# Designing a minibinder against a transcriptional regulator from Dyella

Target sequence: MQRRAEDVVGMLKAVGNQNRLLLLCQMLDGKRSVNDLAETLGVAQSVVSQHLSLLRREGLVQGRREGQSIYYRISDERVHALMAALHEVLCKR

Starting binder: PSPSERETEEAIAALERLKRENPRLARATRGVIEFVRWAYEVLMEAGADDAAIQNVADVGQLLYDILVGYARAHQ

Structure prediction before any mutation:
């Protein structure tokens, strides 16, 4: 199986969860810290960290330490395009 | 037309009607269709196994359910 196909398999696992889709929504406009994501979504930071760990492993987000916080952003163009298309129907309350 | 071509023609017509009635839903629907089609094409070209193909269908169903939920809330 080609490397591109392996990337698609991983991407499908990552976005095949509505909670992870909602997390991706929060990063559409730019990078977000774990604290910001947890507050916005109303969940524990550990839950956010678990989702981010899976997304990072699949190459869909990137984390970067800035000061005492780690900020995450969407780093895959295909996922970014999907989330941009879903913005009005899923990401806005 | 073949079944695939008929399905494509039906999808285009449905999207055109949707664009007139609910442009936000139409943009989201087009994006979901493009993503799912792209994923299917990549996996089919690579000869991916049945489990990978089923996962595309499962994700497509999740995304479809999101669109349907929005459509019902905004009729």
């Amino acid at each position: 199986m080609q490397r591109r196909a392996e990337d698609v398999v991983g991407m499908l696992k990552a976005v095949g969860n509505q909670n992870r889709l909602l997390l991706l929504c929060q990063m559409l406009d730019g990078k977000r810290s774990v604290n910001d994501l947890a507050e916005t979504l109303g969940v524990a930071q550990s839950v956010v960290s678990q989702h981010l760990s899976l997304l990072r492993r699949e190459g869909l987000v990137q984390g970067r330490r800035e000061g005492q916080s780690i900020y995450y952003r969407i780093s895959d163009e295909r996922v970014h395009a999907l989330m941009a298309a879903l913005h009005e129907v899923l990401c806005k309350r | 037309p073949s079944p695939s071509e008929r399905e494509t023609e039906e999808a285009i017509a449905a999207l055109e009607r949707l664009k007139r009635e609910n442009p936000r839903l139409a943009r989201a629907t087009r994006g979901v269709i493009e993503f799912v089609r792209w994923a299917y094409e990549v996996l089919m070209e690579a000869g991916a196994d049945d489990a990978a193909i089923q996962n595309v269908a499962d994700v497509g169903q999740l995304l479809y359910d999101i669109l349907v939920g929005y459509a019902r809330a905004h009729q």

All structures and effects on binding reported here come from computation, not experiment.

## The target's C-terminal helix and outlying binder positions

The first variant changes binder alanine 52 to glycine and leucine 67 to methionine. In the starting design, the initial reference, Ala52 grazes target Val9, and Leu67 grazes target Leu86 and Val89. Modelled with the target, this variant is seemingly a weaker binder. Met67 settles against target Leu86, Val89 and Leu90, but Gly52 has no stable contact and binder Val56 loses target Leu12. Glycine may loosen helix 3, although neither substitution is tested alone.

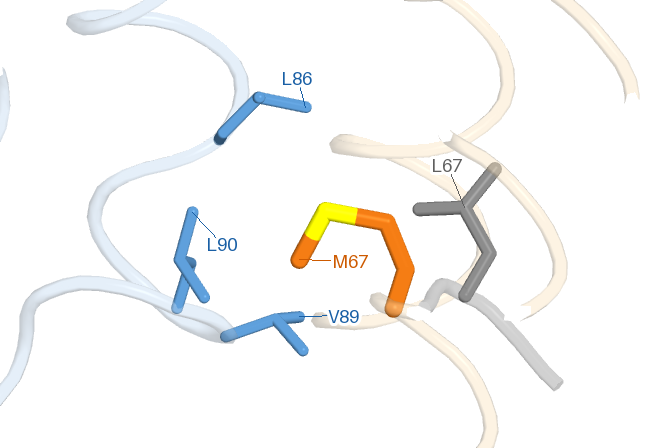
Binder leucine 67 to methionine beside target Leu86, Val89 and Leu90, with the old side chain gray, the new one orange and target residues blue. These views use one predicted model apiece and draw its polar contacts as dashes; the description keeps to bonds found in a majority of the models.

Binder arginine 37 to lysine alters a helix 2 residue with no stable target contact. The substitution appears neutral for predicted binding, and the reference is unchanged. Lysine also stays clear of the target and preserves the positive charge.

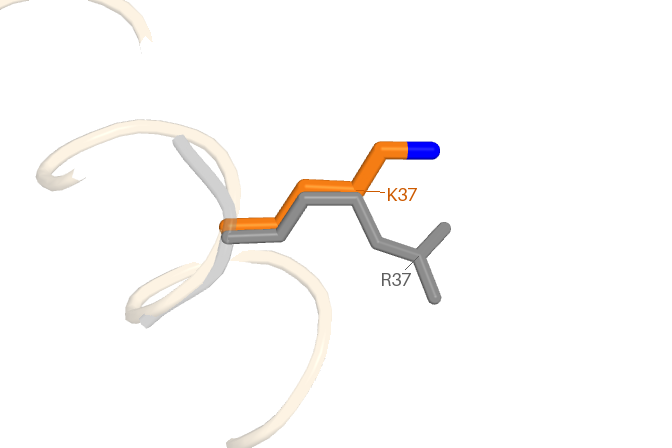
Binder arginine 37 to lysine, with no target residue near enough to show.

Binder alanine 28 to phenylalanine is paired with isoleucine 66 to glutamate. Ala28 rests against target Val89, and Ile66 against target Leu90. The prediction counts this pair as a large loss for binding. Phe28 meets target Glu88 and Val89, while Glu66 retains Leu90 and adds a hydrogen bond to Gln18 and a salt bridge to Arg93. However, binder Arg24 loses its salt bridge to target Glu88. Crowding by the ring or a charge beside nonpolar Leu90 could outweigh the new bonds.

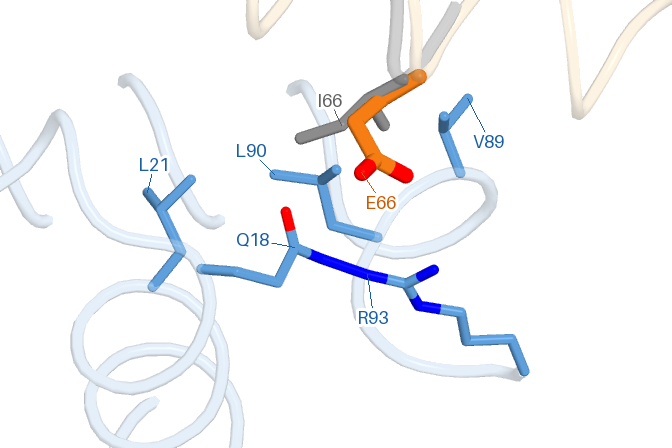
Binder isoleucine 66 to glutamate, with target Gln18, Leu21, Val89, Leu90 and Arg93.

Binder alanine 11 to threonine falls in helix 1, at a site without lasting target contact. The modelled variant is seemingly no different as a binder and is not retained. Thr11 likewise makes no lasting contact, which probably explains the tolerance.

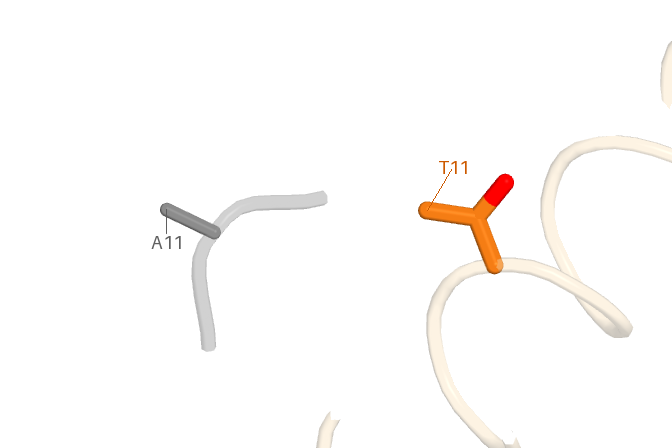
Binder alanine 11 to threonine, with the old binder superposed on the new pose and no target residue in range.

## Binder helix 2 and the target's N-terminal helix

The next variant combines binder leucine 43 to lysine with leucine 67 to glycine. Leu43 lies against target Ala5 and Val8, while Leu67 brushes target Leu86 and Val89. In the model, the pair seems to hurt binding severely. No reliable bound arrangement emerges, so new contacts cannot be assigned. A charge on a nonpolar patch and a glycine within a helix are both plausible causes.

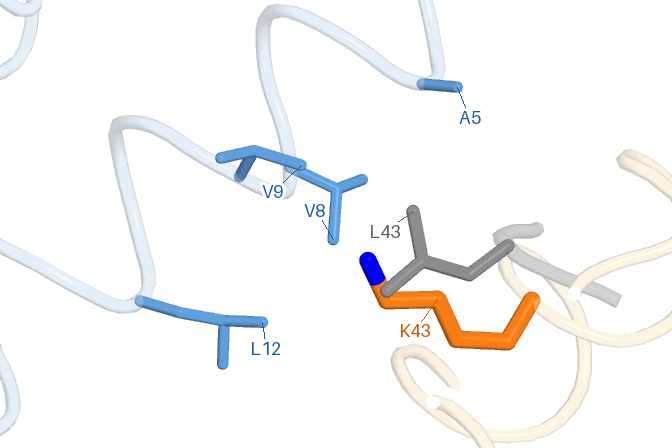
Binder leucine 43 to lysine, with the variant superposed on the earlier design's pose near target Ala5, Val8, Val9 and Leu12.

Binder tryptophan 38 to glutamate accompanies valine 42 to serine. Trp38 covers target Val8, Met11 and Arg78, and Val42 meets target Arg4, Ala5 and Val8. The combination ranks as a major setback for predicted binding. Glu38 makes no stable contact, even with target Arg78, and Ser42 only skims Val8. Together, the smaller polar side chains probably leave much of this hydrophobic surface uncovered.

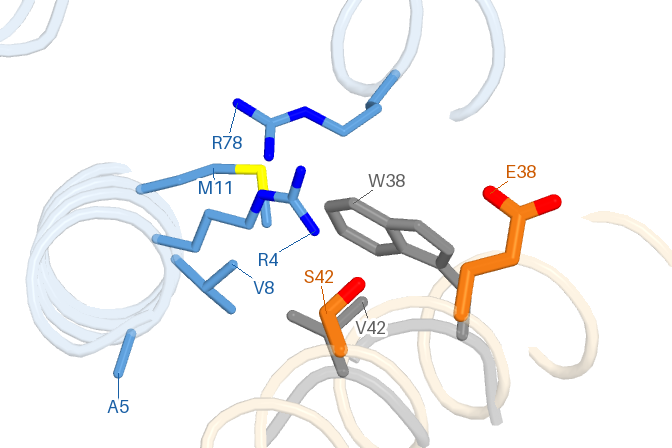
Binder tryptophan 38 to glutamate and valine 42 to serine, with target Arg4, Ala5, Val8, Met11 and Arg78.

Binder leucine 43 to asparagine changes only the residue resting on target Ala5 and Val8. In the modelled complex, this variant is seemingly a much weaker binder. Asn43 makes only glancing contact with target Ala5, Val8 and Val9, and binder Leu63 loses target Leu82. Asparagine is close to leucine in size, so its polar amide is the likely mismatch with these hydrocarbon side chains.

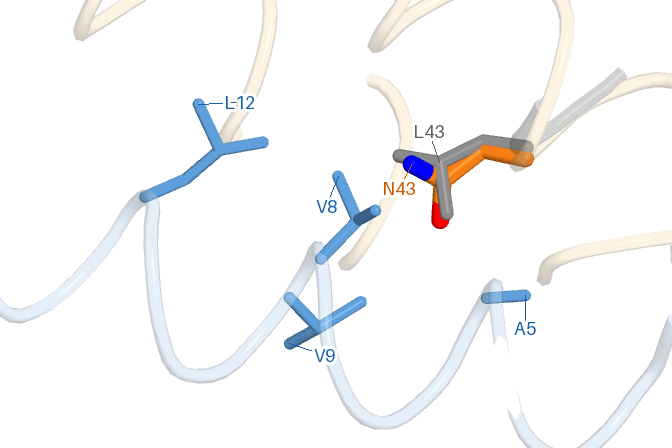
Binder leucine 43 to asparagine, with target Ala5, Val8, Val9 and Leu12.

## Around target Val89 and Leu12

Binder leucine 25 to arginine replaces a residue in faint contact with target Val89. The substitution is predicted to help binding, and this variant becomes the reference. Arg25 lies against Val89, presumably through the hydrocarbon part of its long side chain. Binder Leu67 also closes on target Val89 and binder Asn55 on target Leu12, while binder Arg24 gives up its salt bridge to target Glu88 and binder Ala28 eases off Val89. The gain may come from a resettling of the whole interface.

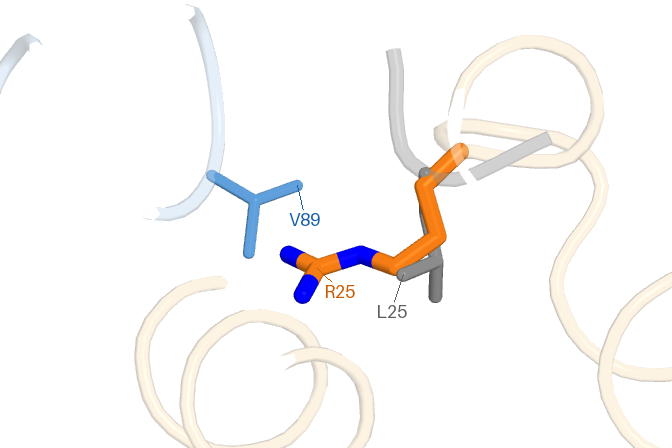
Binder leucine 25 to arginine, with target Val89.

Binder valine 56 to threonine is combined with valine 59 to asparagine. Val59 sits against target Leu12, which Val56 only brushes. The calculation marks this pair as a heavy loss for binding relative to the Arg25 reference. The complex has no dependable pose. Both substitutions put polar groups near Leu12, where burial without hydrogen-bond partners would be costly, but their individual effects are unresolved.

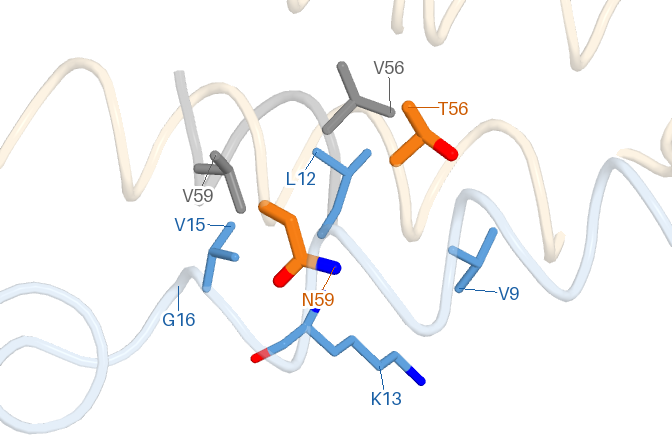
Binder valine 59 to asparagine and valine 56 to threonine, with target Val9, Leu12, Lys13, Val15 and Gly16.

Another variant changes binder isoleucine 66 to valine and leucine 67 to glutamine. These residues contact target Leu90 and Val89, respectively. Modelled with the target, the variant is seemingly a far weaker binder. Its placement is too uncertain for contacts to be read. Shortening one side chain and making its neighbour polar may jointly erode the hydrophobic contact with the target's C-terminal helix.

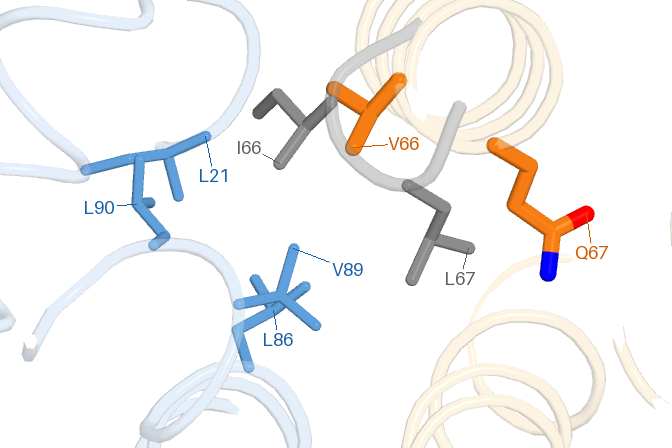
Binder isoleucine 66 to valine and leucine 67 to glutamine, superposed on the earlier design's pose near target Leu21, Leu86, Val89 and Leu90.

Binder leucine 43 to aspartate comes with glutamine 54 to arginine. Leu43 contacts target Ala5 and Val8, whereas Gln54 has no stable partner on the target. The pair seems to hurt computed binding greatly. The model again finds no trustworthy arrangement. A carboxylate on the nonpolar patch is the likelier cause, given the asparagine result at position 43, although Arg54 may contribute.

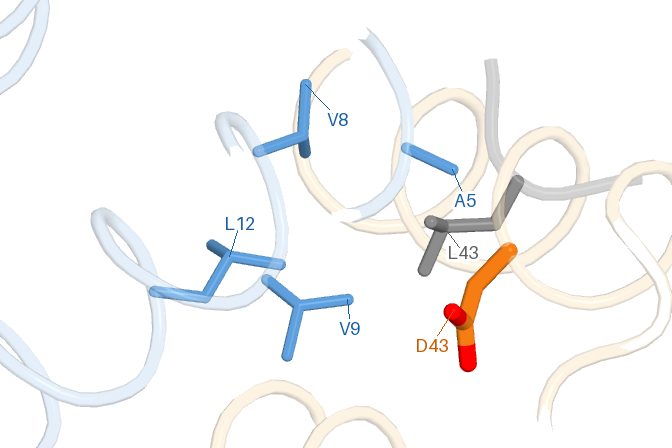
Binder leucine 43 to aspartate, with target Ala5, Val8, Val9 and Leu12.

Binder alanine 28 to serine is paired with arginine 72 to glutamate. In the reference, Ala28 lightly touches target Ala85 and Val89, and Arg72 has no lasting target contact. The prediction counts this pair as a gain for binding, and it joins Arg25 in the new reference. Ser28 hydrogen-bonds to the backbone of target Ala85, and binder Leu63 gains contact with target Leu86. Glu72 stays off the interface. A small hydroxyl that reaches the backbone without crowding is a plausible explanation, but the charge reversal at position 72 could also matter.

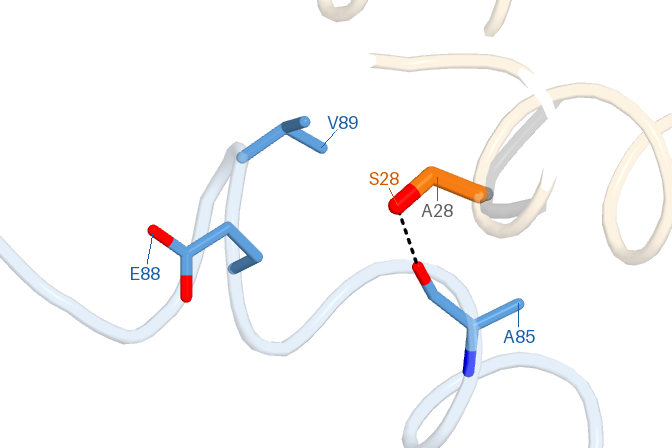
Binder alanine 28 to serine, with target Ala85, Glu88 and Val89.

## Side chains facing the two terminal helices of the target

Binder alanine 39 to isoleucine enlarges a residue that rests on target Leu12 in the current reference. The modelled variant is seemingly a much weaker binder. Ile39 touches target Val8 as well as Leu12, but binder Trp38 loses Val8. The branched side chain probably crowds a space that alanine already fills.

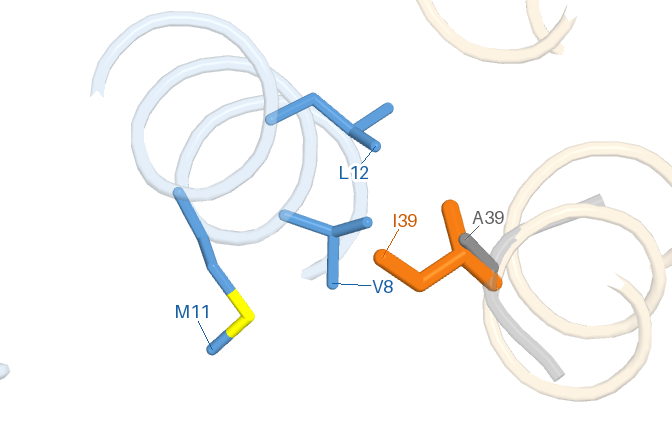
Binder alanine 39 to isoleucine, with target Val8, Met11 and Leu12.

Binder alanine 39 to glutamate places a charge at the same contact with target Leu12. This substitution is predicted to hurt binding. Glu39 reaches target Val8, Met11 and Leu12 and forms a salt bridge with Arg78. Meanwhile, binder Trp38 loses target Val8 and Met11, and binder Leu63 loses target Leu86. The salt bridge apparently does not repay the disturbed packing.

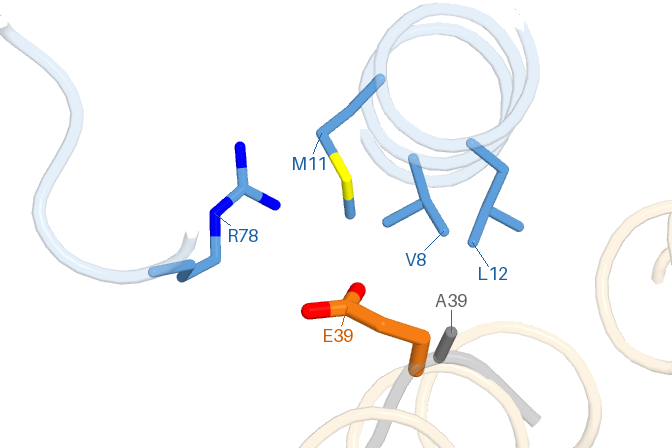
Binder alanine 39 to glutamate, with target Val8, Met11, Leu12 and Arg78.

Binder serine 28 to tyrosine accompanies valine 56 to leucine. Ser28 bonds to the backbone of target Ala85, and Val56 grazes target Leu12. The pair ranks as a loss for predicted binding. Tyr28 lies against target Glu88 and Val89 without that hydrogen bond, Leu56 engages Leu12 more fully, and binder Phe35 loses target Val15. As with phenylalanine, a ring at position 28 may be too bulky, though neither is tested alone.

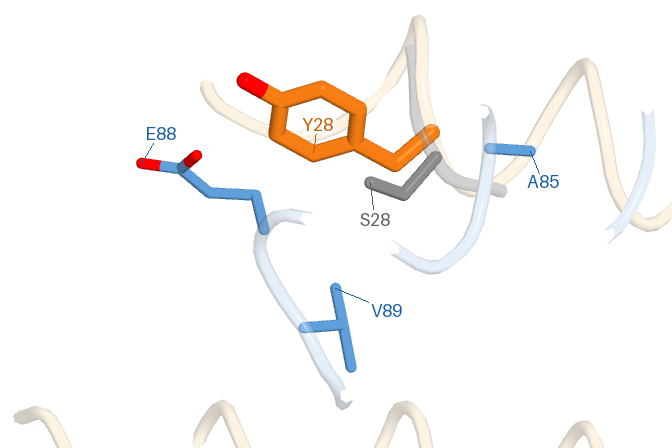
Binder serine 28 to tyrosine, with target Ala85, Glu88 and Val89.

Binder alanine 39 to methionine introduces a flexible nonpolar side chain at the contact with target Leu12. In the modelled complex, the variant is seemingly a weaker binder. Met39 touches target Val8 and Leu12, and binder Val56 also gains Leu12, so the contacts alone do not explain the decline. Limited room would fit all three substitutions here, with the unbranched side chains adapting better than isoleucine.

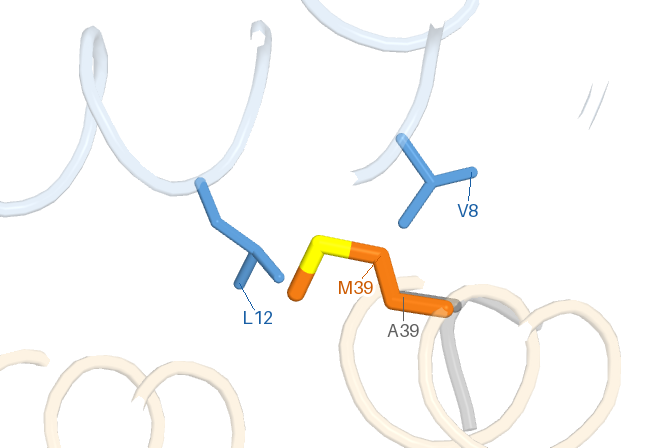
Binder alanine 39 to methionine, with target Val8 and Leu12.

Binder leucine 63 to isoleucine reshapes a side chain that rests on target Leu86. The change appears neutral for computed binding and is not carried forward. Ile63 contacts target Leu82 and Leu86, while binder Val32 gains Leu86 and binder Ile66 gains target Gln18. Preserved size and hydrophobicity probably account for the tolerance, and the added contacts bring no evident benefit.

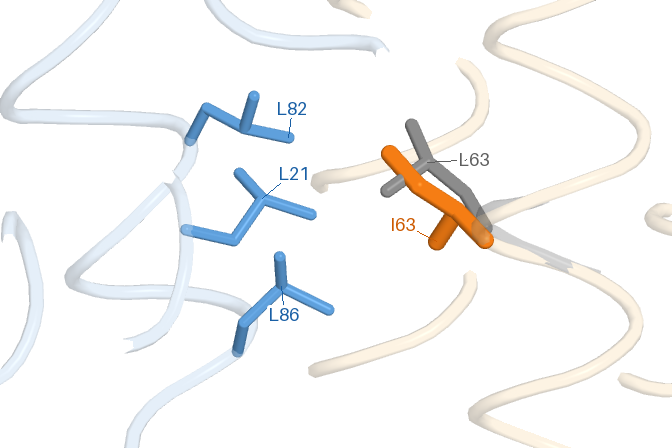
Binder leucine 63 to isoleucine, with target Leu21, Leu82 and Leu86.

Binder leucine 43 to tyrosine replaces a residue that now contacts target Ala5, Val8 and Val9. The prediction counts it as a large loss for binding. Tyr43 meets target Val8, Val9 and Leu12 but leaves Ala5, while binder Asn55 loses target Leu12 and binder Leu63 loses target Leu86. Together with the polar substitutions, this suggests that the site needs both the shape and the nonpolar character of leucine.

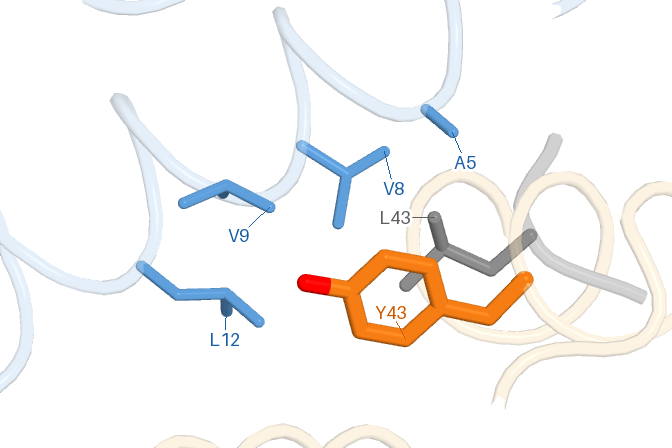
Binder leucine 43 to tyrosine, with target Ala5, Val8, Val9 and Leu12.

## The interface as a whole

The best design carries leucine 25 to arginine, alanine 28 to serine and arginine 72 to glutamate. It is predicted to bind better than the starting design, and its interface is modelled with confidence.

Final binder: PSPSERETEEAIAALERLKRENPRRARSTRGVIEFVRWAYEVLMEAGADDAAIQNVADVGQLLYDILVGYAEAHQ

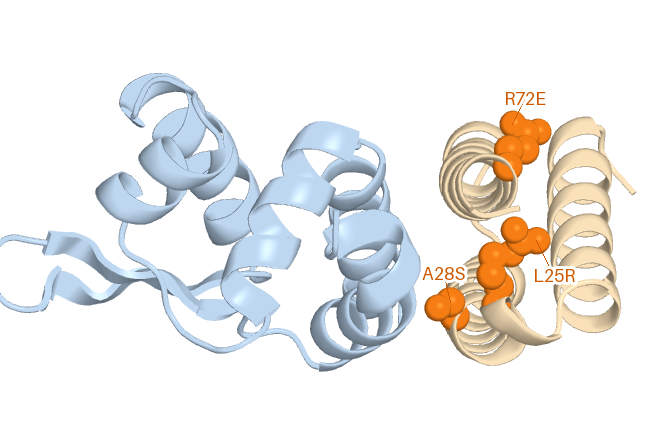
The final complex, with the target pale blue, the binder pale orange and side chains that differ from the start as orange spheres.

The predictions favor a closely fitted, largely hydrophobic face built from binder helices 2 and 3. On helix 2, aromatic Phe35 spans target Met11, Leu12, Val15, Arg78 and Leu82, and aromatic Trp38 covers target Val8, Met11 and Arg78. Aliphatic Val42 and Leu43 cover the target's N-terminal helix around Val8, while position 39 does best as a small alanine against target Leu12.

On helix 3, binder Asn55 and Val59 meet target Leu12, and Leu62 meets target Gly16 and Asn17. Binder Leu63, Ile66, Leu67 and Tyr70 supply nonpolar surface for target Leu86, Val89 and Leu90, with isoleucine an equivalent choice at 63. Near target Val89, the models favor arginine at binder position 25 and, together with Glu72, a small serine at 28 that bonds to the backbone of target Ala85.

The predictions disfavor larger residues at binder position 39 and polar or aromatic replacements at 43. Paired substitutions also argue, less directly, against rings at 28, glycine in helix 3, and polar replacements at 38, 42, 56, 59, 66 and 67. In these models, a new salt bridge or extra contact offers little when it disturbs the existing hydrophobic fit.